# Mutating a nanobody against a bacterial haloacid dehalogenase

The target is a bacterial haloacid dehalogenase.

Target sequence: MISKSVQFKNMGKKYKGLMVDLDDTLIKSQKMYDLATQHTALYVSKEYGIDSDDFFNVVNEKYKIISRTFPSTHTRHSRILVYRLALASLNIKYELSLLPKLEDMYWDYFLSHVQLYDGVIETFSILKKRGVKIAVVSDGDLSTRIRKVEAIGLIPYVDEVVASEEVIFEKPFSAIFTLALSRLGIEAHEAIMLGNNFKNDIRGAQLLGIRSGIFNPPFDANLIGQDMQSIIVPDFVINSYQDLLCEFGIKEKLLDKCP

Starting nanobody, numbered sequentially rather than by an antibody scheme: QGQLVESGGGLVQPGGSLRLSCADAGDLISGYIMAWYRQAPGKERELVARIKGGGATDYADFVKGRFTISRDNAKSTLYLQMNSLKPEDTAMYYCAREIYRYRGGEEVDYWGQGTRVTVSA

Computed backbone of the complex, before any changes:
Amino acid sequence: MISKSVQFKNMGKKYKGLMVDLDDTLIKSQKMYDLATQHTALYVSKEYGIDSDDFFNVVNEKYKIISRTFPSTHTRHSRILVYRLALASLNIKYELSLLPKLEDMYWDYFLSHVQLYDGVIETFSILKKRGVKIAVVSDGDLSTRIRKVEAIGLIPYVDEVVASEEVIFEKPFSAIFTLALSRLGIEAHEAIMLGNNFKNDIRGAQLLGIRSGIFNPPFDANLIGQDMQSIIVPDFVINSYQDLLCEFGIKEKLLDKCP
Amino acid sequence: QGQLVESGGGLVQPGGSLRLSCADAGDLISGYIMAWYRQAPGKERELVARIKGGGATDYADFVKGRFTISRDNAKSTLYLQMNSLKPEDTAMYYCAREIYRYRGGEEVDYWGQGTRVTVSA
């Protein structure tokens, strides 16, 4: 039975929500992690006489340690914990207030310089005009996630920000995705997930029946899980944000490239 | 050290248009948070428009729909297209580079010298 009232009400729309990763999907984060770390290393070098490259390398080493100490939880991204370990390992005598100062300095630099991928604003403006709800679904603490969204100017377009801090485990575990669906008030079959990480974004969402696409994958992306060999096939691939409109059934007048 | 230099100001009739430019010979405007501010005689400086590193824009309520901020990365130049000008738009207009404070949001880190816009019959 195909109800006439259901088809009439939907008017050909299938997807009501976009769930989207933040780092390296909406914003160009990769270089900024190193640049922000270098910024703090220059400060510590000037104030404490430590070679800035040495401090930079120690910070990156301690980041790996923190990441392994708190597997799959948002704490693995904590910059203040990393600076605590780095300063201690270099036997730097410091007042405790240096720790939040370095964390703030790191994020001041990151947020002042981070760039949005081309086409995001235009695409989100169109989606919002068509009634599509948008949630950022990102691993880390909620405060920093919201501040990233604010710094790049996406607050007017984003309906929700869902951080892994709000649940027990990071992507690809299901809780963050189900929380995002709940906050958008939609079901899994009405949502699209877009991300740049095959394991965390694509596999995580697909296991819940969420249509999932990969943004601008690396040339030689090969998805082999460490726990098991698996091939993860995204439902679609986009290389520019205009292509995302096709997945919502929206065609631009001048560029109809929807397959 | 680089300096933000505004140009394009002048006298214009109500309803007219002007295009302000801001350049920095020694600096890269591309990738920074940039803004236009204005200061009318006897008033505080106020934000007119902001463009963030990724191209997102924000406008003061009093100018939405009339002004457009933009950036030309190839020329390292910031613009403010001002249409439907009103006498109350008469002010000194300043280009500004901003930083984002983690605890406080946008803060001006560098001011330009200003260009004068006068809107009168």
């Amino acid at each position: 039975m195909i109800s006439k009232s259901v088809q009439f009400k939907n008017m050909g729309k299938k997807y009501k929500g976009l769930m989207v990763d933040l780092d390296d999907t909406l914003i160009k984060s990769q270089k900024m992690y190193d640049l922000a770390t270098q910024h703090t290393a220059l400060y510590v070098s000037k104030e404490y006489g430590i070679d800035s490259d040495d401090f930079f390398n120690v910070v990156n080493e301690k980041y790996k340690i923190i990441s392994r100490t708190f597997p799959s939880t948002h704490t693995r991204h904590s910059r203040i914990l990393v600076y605590r370990l780095a300063l201690a390992s270099l036997n730097i005598k410091y007042e405790l207030s240096l720790l939040p100062k370095l964390e703030d300095m790191y994020w001041d630099y990151f947020l002042s310089h981070v760039q949005l991928y081309d086409g995001v604003i235009e695409t989100f403006s169109i989606l919002k005009k068509r009634g599509v709800k948008i949630a950022v679904v990102s691993d880390g603490d909620l405060s920093t996630r919201i501040r990233k969204v604010e710094a790049i100017g996406l607050i007017p377009y984003v309906d929700e920000v869902v951080a892994s801090e709000e649940v027990i485990f990071e992507k690809p575990f299901s809780a963050i995705f189900t929380l995002a669906l709940s906050r958008l008030g939609i079901e899994a079959h009405e949502a699209i997930m877009l991300g740049n990480n095959f394991k965390n974004d694509i596999r995580g969402a697909q296991l819940l029946g969420i249509r999932s696409g990969i943004f601008n994958p690396p040339f030689d992306a090969n998805l082999i899980g460490q726990d098991m060999q698996s091939i993860i096939v995204p439902d679609f691939v986009i290389n520019s944000y205009q292509d995302l409109l096709c997945e919502f059934g929206i065609k631009e007048k001048l560029l109809d490239k929807c397959p | 050290q680089g300096q933000l230099v505004e140009s394009g100001g002048g006298l214009v009739q109500p309803g007219g248009s002007l295009r302000l430019s801001c350049a920095d010979a020694g600096d890269l405007i591309s990738g920074y948070i940039m803004a236009w501010y204005r200061q009318a005689p006897g008033k505080e400086r106020e934000l007119v428009a902001r463009i963030k590193g990724g191209g997102a824009t924000d406008y003061a309520d009093f100018v939405k729909g009339r002004f457009t901020i933009s950036r030309d990365n190839a020329k390292s130049t910031l613009y403010l297209q001002m249409n439907s000008l009103k006498p109350e738009d008469t002010a000194m207009y300043y280009c500004a580079r901003e930083i984002y404070r983690y605890r406080g949001g946008e803060e001006v880190d560098y001011w330009g010298q200003g260009t004068r816009v006068t809107v009168s019959a």

All structures and effects on binding here are computed, so treat them as plausible estimates rather than measurements.

## 1. G54Y

The mutation G54Y, in the nanobody's CDR2 loop, is predicted to weaken binding. The original glycine only grazes target L116, and the tyrosine that replaces it has no well-defined position in the model.

There may be no good place for a large ring here, or the loop may need the backbone freedom that glycine allows. The contacts do not settle which. The starting design remains the incumbent, the best design so far and the one to which each new mutation is applied.

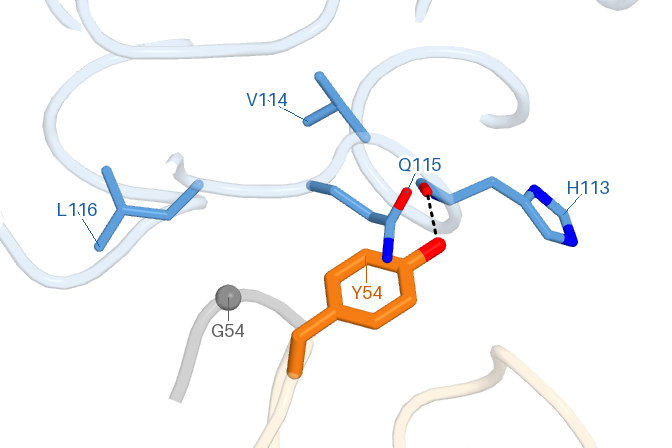
G54Y near target H113, V114, Q115 and L116, with the old side chain in gray, the new one in orange and target residues in blue. The close-ups each come from a single predicted structure, whose polar contacts are dashed; a bond that most other predictions lack is treated as absent in the text.

## 2. G53T

One position earlier in CDR2, G53T is strongly favored by the calculation. Where glycine only brushes target Q115, threonine rests against target H113 and forms a hydrogen bond with the backbone of target V114.

Threonine offers a methyl group for packing and a hydroxyl for hydrogen bonding, both on a short side chain. It probably fills space that glycine leaves empty, and it may steady the loop as well. This variant becomes the incumbent.

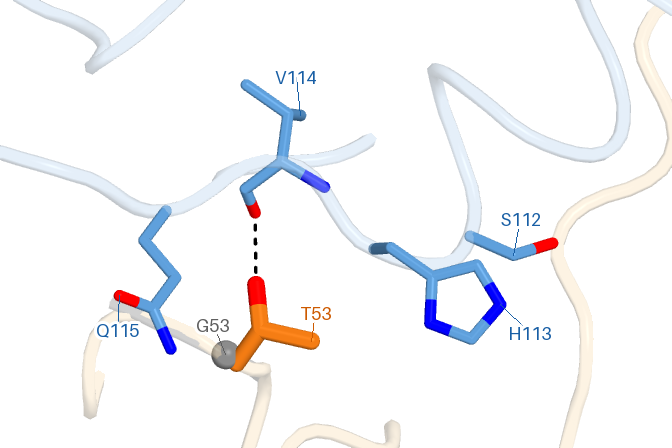
G53T beside target S112, H113, V114 and Q115.

## 3. R103N

In CDR3, R103N is predicted to weaken binding sharply. The binder's arginine forms a salt bridge with target D104, although it also lies near the positive charge of target R147. The model cannot place the asparagine with confidence.

Shorter and uncharged, asparagine removes the possible repulsion but also gives up the salt bridge. The attraction to this acidic part of the target seems to matter much more than the awkward neighbor. The incumbent keeps R103.

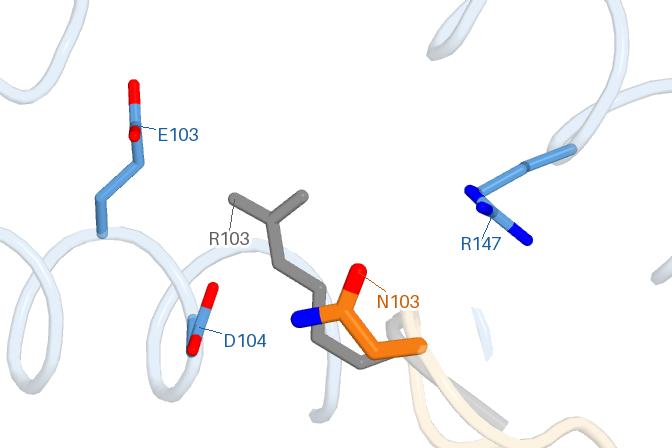
R103N with target E103, D104 and R147.

## 4. E106F

The variant carrying E106F, also in CDR3, is superior by the score. Glutamate has no lasting contact with the target, whereas phenylalanine lies against the helical target residues E150 and A151. A plausible reading is that the ring covers useful surface while removing a negative charge from the vicinity of E150.

Other contacts shift too. Binder Y100 now meets target R147, and binder Y102 meets target D104. Binder R103 adds a salt bridge to target E103 and is no longer close to R147, while binder K52 loses its hydrogen bond to the backbone of target E150. Some of the benefit may come from this wider settling of CDR3. E106F joins G53T in the incumbent.

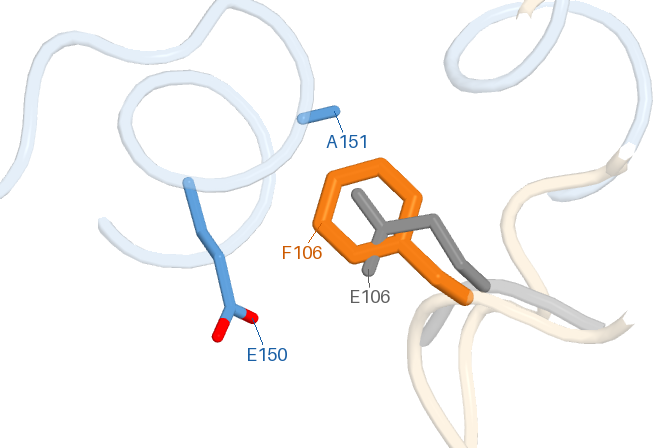
E106F alongside target E150 and A151.

## 5. Y102R

The calculation disfavors Y102R. This CDR3 tyrosine nestles among target D104, W107, L111, T144 and R147, and makes a hydrogen bond to T144. Arginine preserves the contacts with W107 and L111, along with the backbone hydrogen bonds to target D108 and R147. It even forms salt bridges with target E103 and D104, and binder Y100 gains a hydrogen bond to R147.

However, the T144 contacts disappear, binder R103 loses its bridge to E103, and binder F106 comes away from target E150 and A151. New salt bridges evidently do not guarantee a gain. Placing a charge beside hydrophobic residues may be costly, as may the disturbance to F106. The incumbent is unchanged.

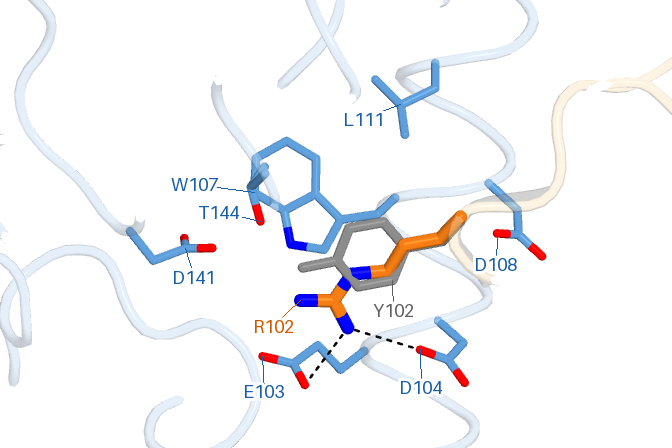
Y102R among target E103, D104, W107, D108, L111 and T144.

## 6. K52Y and T53N

Together, the CDR2 mutations K52Y and T53N are predicted to strengthen binding. Tyrosine at binder position 52 keeps the lysine's contacts with target I152 and G153 and extends them to A151. At position 53, asparagine exchanges threonine's contacts with target H113 and V114 for a hydrogen bond to the backbone of target S112 and packing against Q115.

A broad ring may cover the end of this target helix better than a flexible lysine, and an amide is a natural partner for exposed backbone. Because the mutations arrive together, this comparison cannot credit either one alone. Both are carried into the new incumbent.

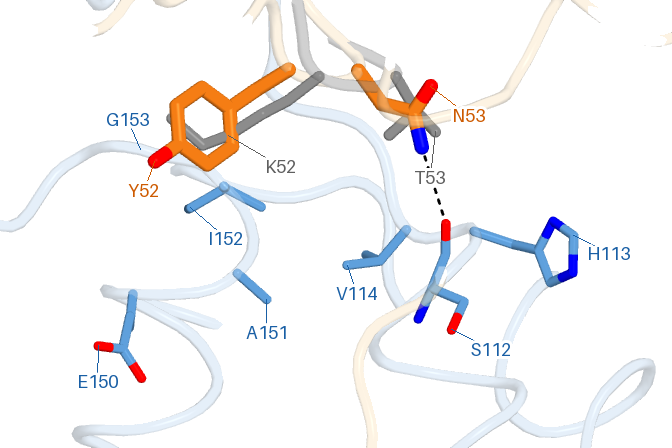
K52Y and T53N with target S112 to V114 and E150 to G153.

## 7. N53R

N53R is inferior to the incumbent by the score. Locally, the arginine looks well connected: it hydrogen bonds to the target backbone at L111, S112 and V114, and it leans on H113 where asparagine leans on Q115.

Elsewhere, binder Y32 loses contact with target H113, binder I99 with target S112, and binder F106 with target A151. The long, charged side chain may be making room for itself at the expense of the wider interface. The binder retains N53.

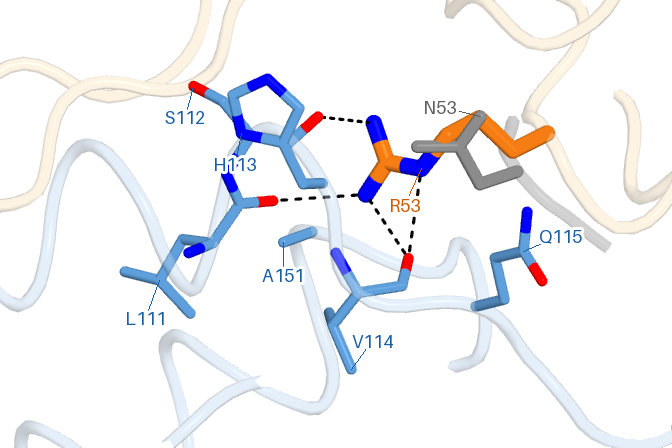
N53R with target L111 to Q115 and A151.

## 8. N53I

Putting isoleucine at the same site, N53I, leaves predicted binding about the same. The hydrogen bond to the backbone of target S112 goes, and isoleucine sits against target H113 and Q115. Binder Y32 also loses its contact with H113.

Nonpolar packing can apparently stand in for the hydrogen bond, so this position need not be polar. With no clear gain, the incumbent stays in place.

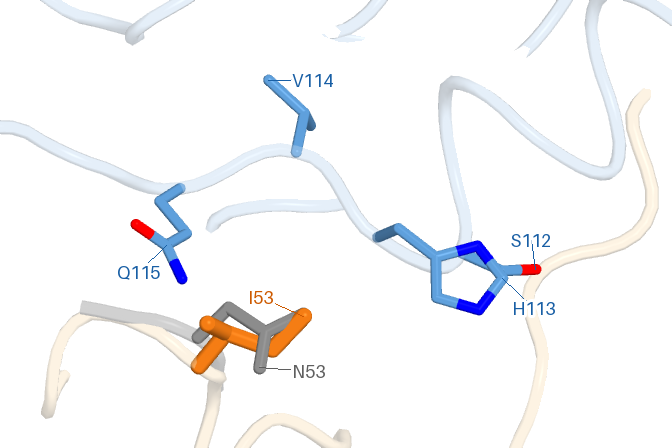
N53I next to target S112, H113, V114 and Q115.

## 9. Y102I

Back in CDR3, Y102I is neither favored nor disfavored by the calculation. Isoleucine maintains the packing against target D104, W107 and L111 and the backbone hydrogen bonds to target D108 and R147. It gives up the tyrosine's contacts with T144 and its packing against R147. Binder R103 loses its bridge to target E103, while binder Y100 gains a hydrogen bond to R147 and binder R101 settles against D108.

Both isoleucine and arginine at position 102 forfeit the T144 contacts and that R103 bridge, so those losses alone are unlikely to explain why Y102R fares worse. The position seems mainly to need an uncharged, hydrophobic group against W107 and L111. Y102 stays in the incumbent.

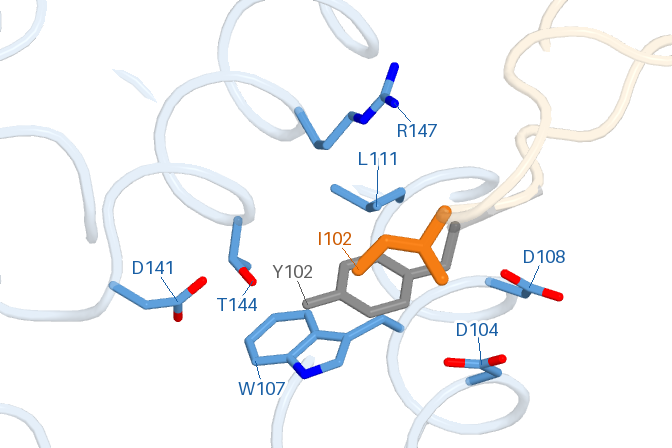
Y102I among target D104, W107, D108, L111, T144 and R147.

## 10. I99Y

The CDR3 variant I99Y is roughly level with the incumbent by the score. Isoleucine touches target S112. Tyrosine does too, and it also reaches target D108 and hydrogen bonds to the backbone of target Y109.

The contacts do not explain why these additions bring no benefit. The site has room for a larger side chain, but the mutation is not carried forward.

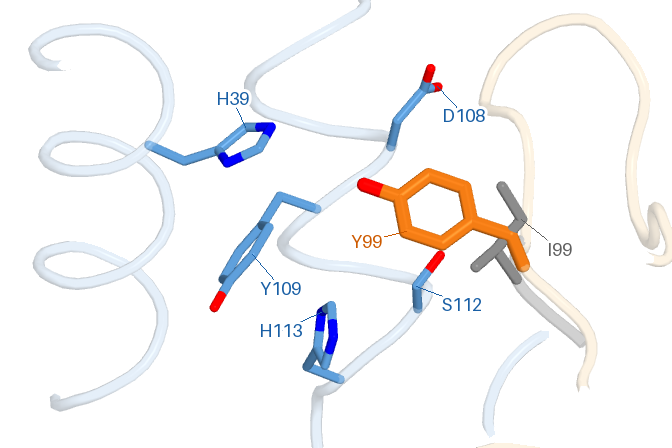
I99Y with target H39, D108, Y109, S112 and H113.

## 11. Y52A

Y52A, in CDR2, is predicted to weaken binding. Tyrosine spans target A151, I152 and G153, whereas alanine reaches only I152. Binder N53 picks up a hydrogen bond to the backbone of target V114, which is apparently too little to compensate.

This variant changes position 52 on its own and supports the idea that the tyrosine contributes by covering the helix end. It does not reveal whether T53N also helps in the earlier pair. The incumbent keeps Y52.

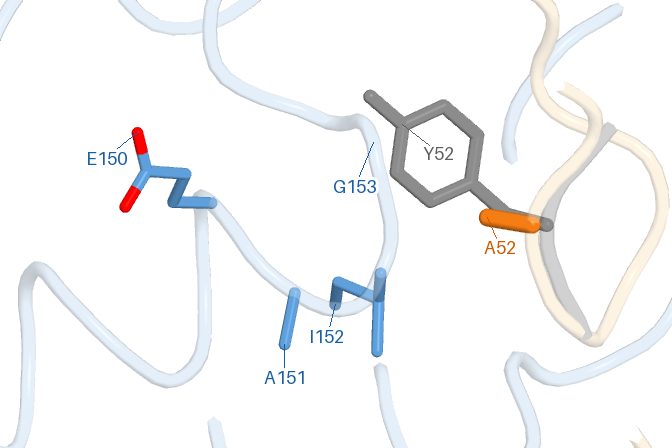
Y52A beside target E150, A151, I152 and G153.

## 12. N53L

With N53L, predicted binding is essentially unchanged. Like isoleucine, leucine lies against target H113 and Q115 and lacks asparagine's hydrogen bond to the backbone of target S112.

Asparagine, isoleucine and leucine differ in polarity and branching, yet fare alike. Set beside the glycine and arginine results, this suggests that a moderate size and no charge matter more here than any particular contact. N53 remains.

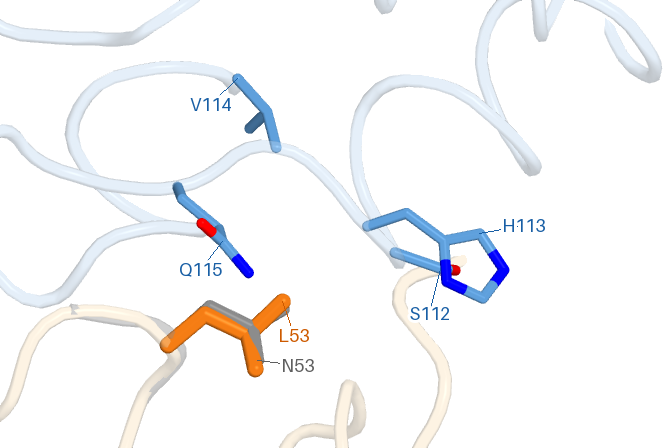
N53L near target S112, H113, V114 and Q115.

## 13. A56Q

The calculation is largely indifferent to A56Q in CDR2. Alanine touches target I121 and G153, while glutamine contacts target L116 and I121 and hydrogen bonds to the backbone of I152.

Nearby, binder N53 leaves target Q115 for H113 and adds hydrogen bonds to the target backbone at H113 and V114. Binder I99 loses its contact with target S112. The gains and losses may simply cancel, and the incumbent retains A56.

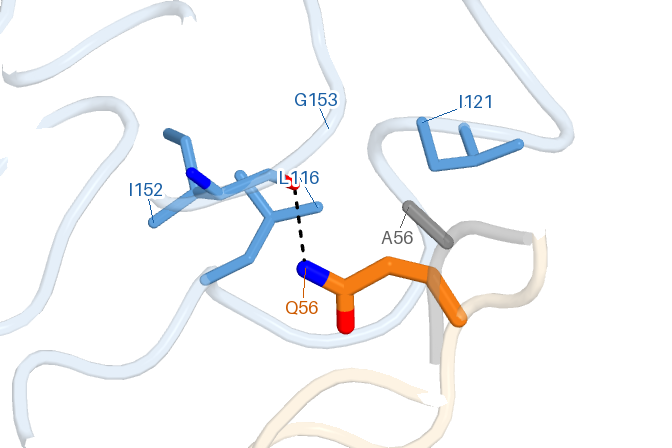
A56Q with target L116, I121, I152 and G153.

## 14. N53I and I99E

Combining N53I in CDR2 with I99E in CDR3 is disfavored by the calculation. Isoleucine at position 53 again rests against target H113 and Q115 without the hydrogen bond to S112. Glutamate at position 99 makes only glancing contact with target S112, where the original isoleucine packs against it. Binder Y32 also parts from target H113, and binder F106 from target A151.

Since N53I alone is neutral, the likely cause is I99E, either by itself or in this combination. Glutamate is costly to withdraw from water, and it may be repelled by nearby target D108. Neither mutation is kept.

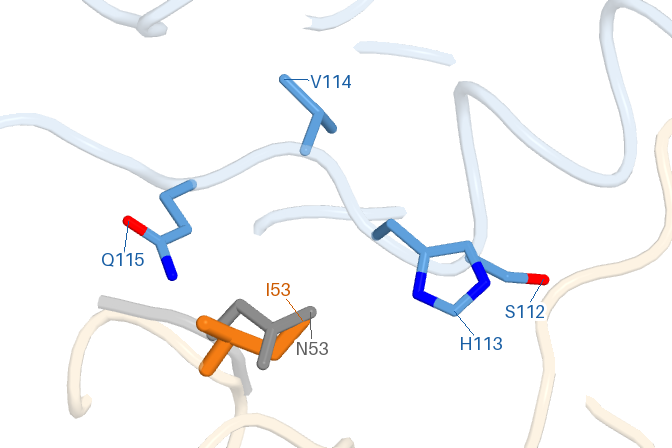
N53I shown with target S112, H113, V114 and Q115.

## The best design

The best design overall is variant 6, which is far superior to the starting nanobody by the score and has a confidently predicted interface. Relative to the start, it carries K52Y, G53N and E106F.

Final sequence: QGQLVESGGGLVQPGGSLRLSCADAGDLISGYIMAWYRQAPGKERELVARIYNGGATDYADFVKGRFTISRDNAKSTLYLQMNSLKPEDTAMYYCAREIYRYRGGFEVDYWGQGTRVTVSA

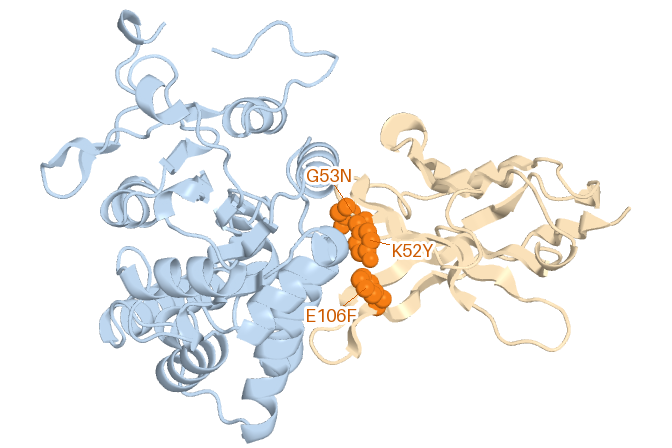
The whole final complex, with the target in pale blue, the binder in pale orange and the side chains that differ from the start as orange spheres.

## What this target wants from a binder

The predictions favor a CDR3 that pairs hydrophobic packing with well-placed positive charge. Binder R103 reaches target E103 and D104, and replacing it with asparagine is very costly. Binder position 102 suits tyrosine or isoleucine against target W107 and L111, while position 106 prefers phenylalanine to glutamate beside target E150 and A151. Binder Y100 spans target L111, R147, E150 and A151, and binder R101 pairs with target D108, although no variant tests either position.

In CDR2, the calculation favors tyrosine at position 52, covering target A151 to G153. Position 53 does best with a modest, uncharged side chain beside target S112 to Q115: threonine far outperforms glycine, and asparagine, isoleucine and leucine are about equal. Glutamine at binder position 56 is tolerated without benefit, as is tyrosine at position 99 in CDR3.

The predictions argue against tyrosine at binder position 54, alanine at 52, arginine at 53 or 102, and probably glutamate at 99. They also favor judging each mutation across the whole interface, because a side chain can gain hydrogen bonds or salt bridges of its own while packing is lost elsewhere.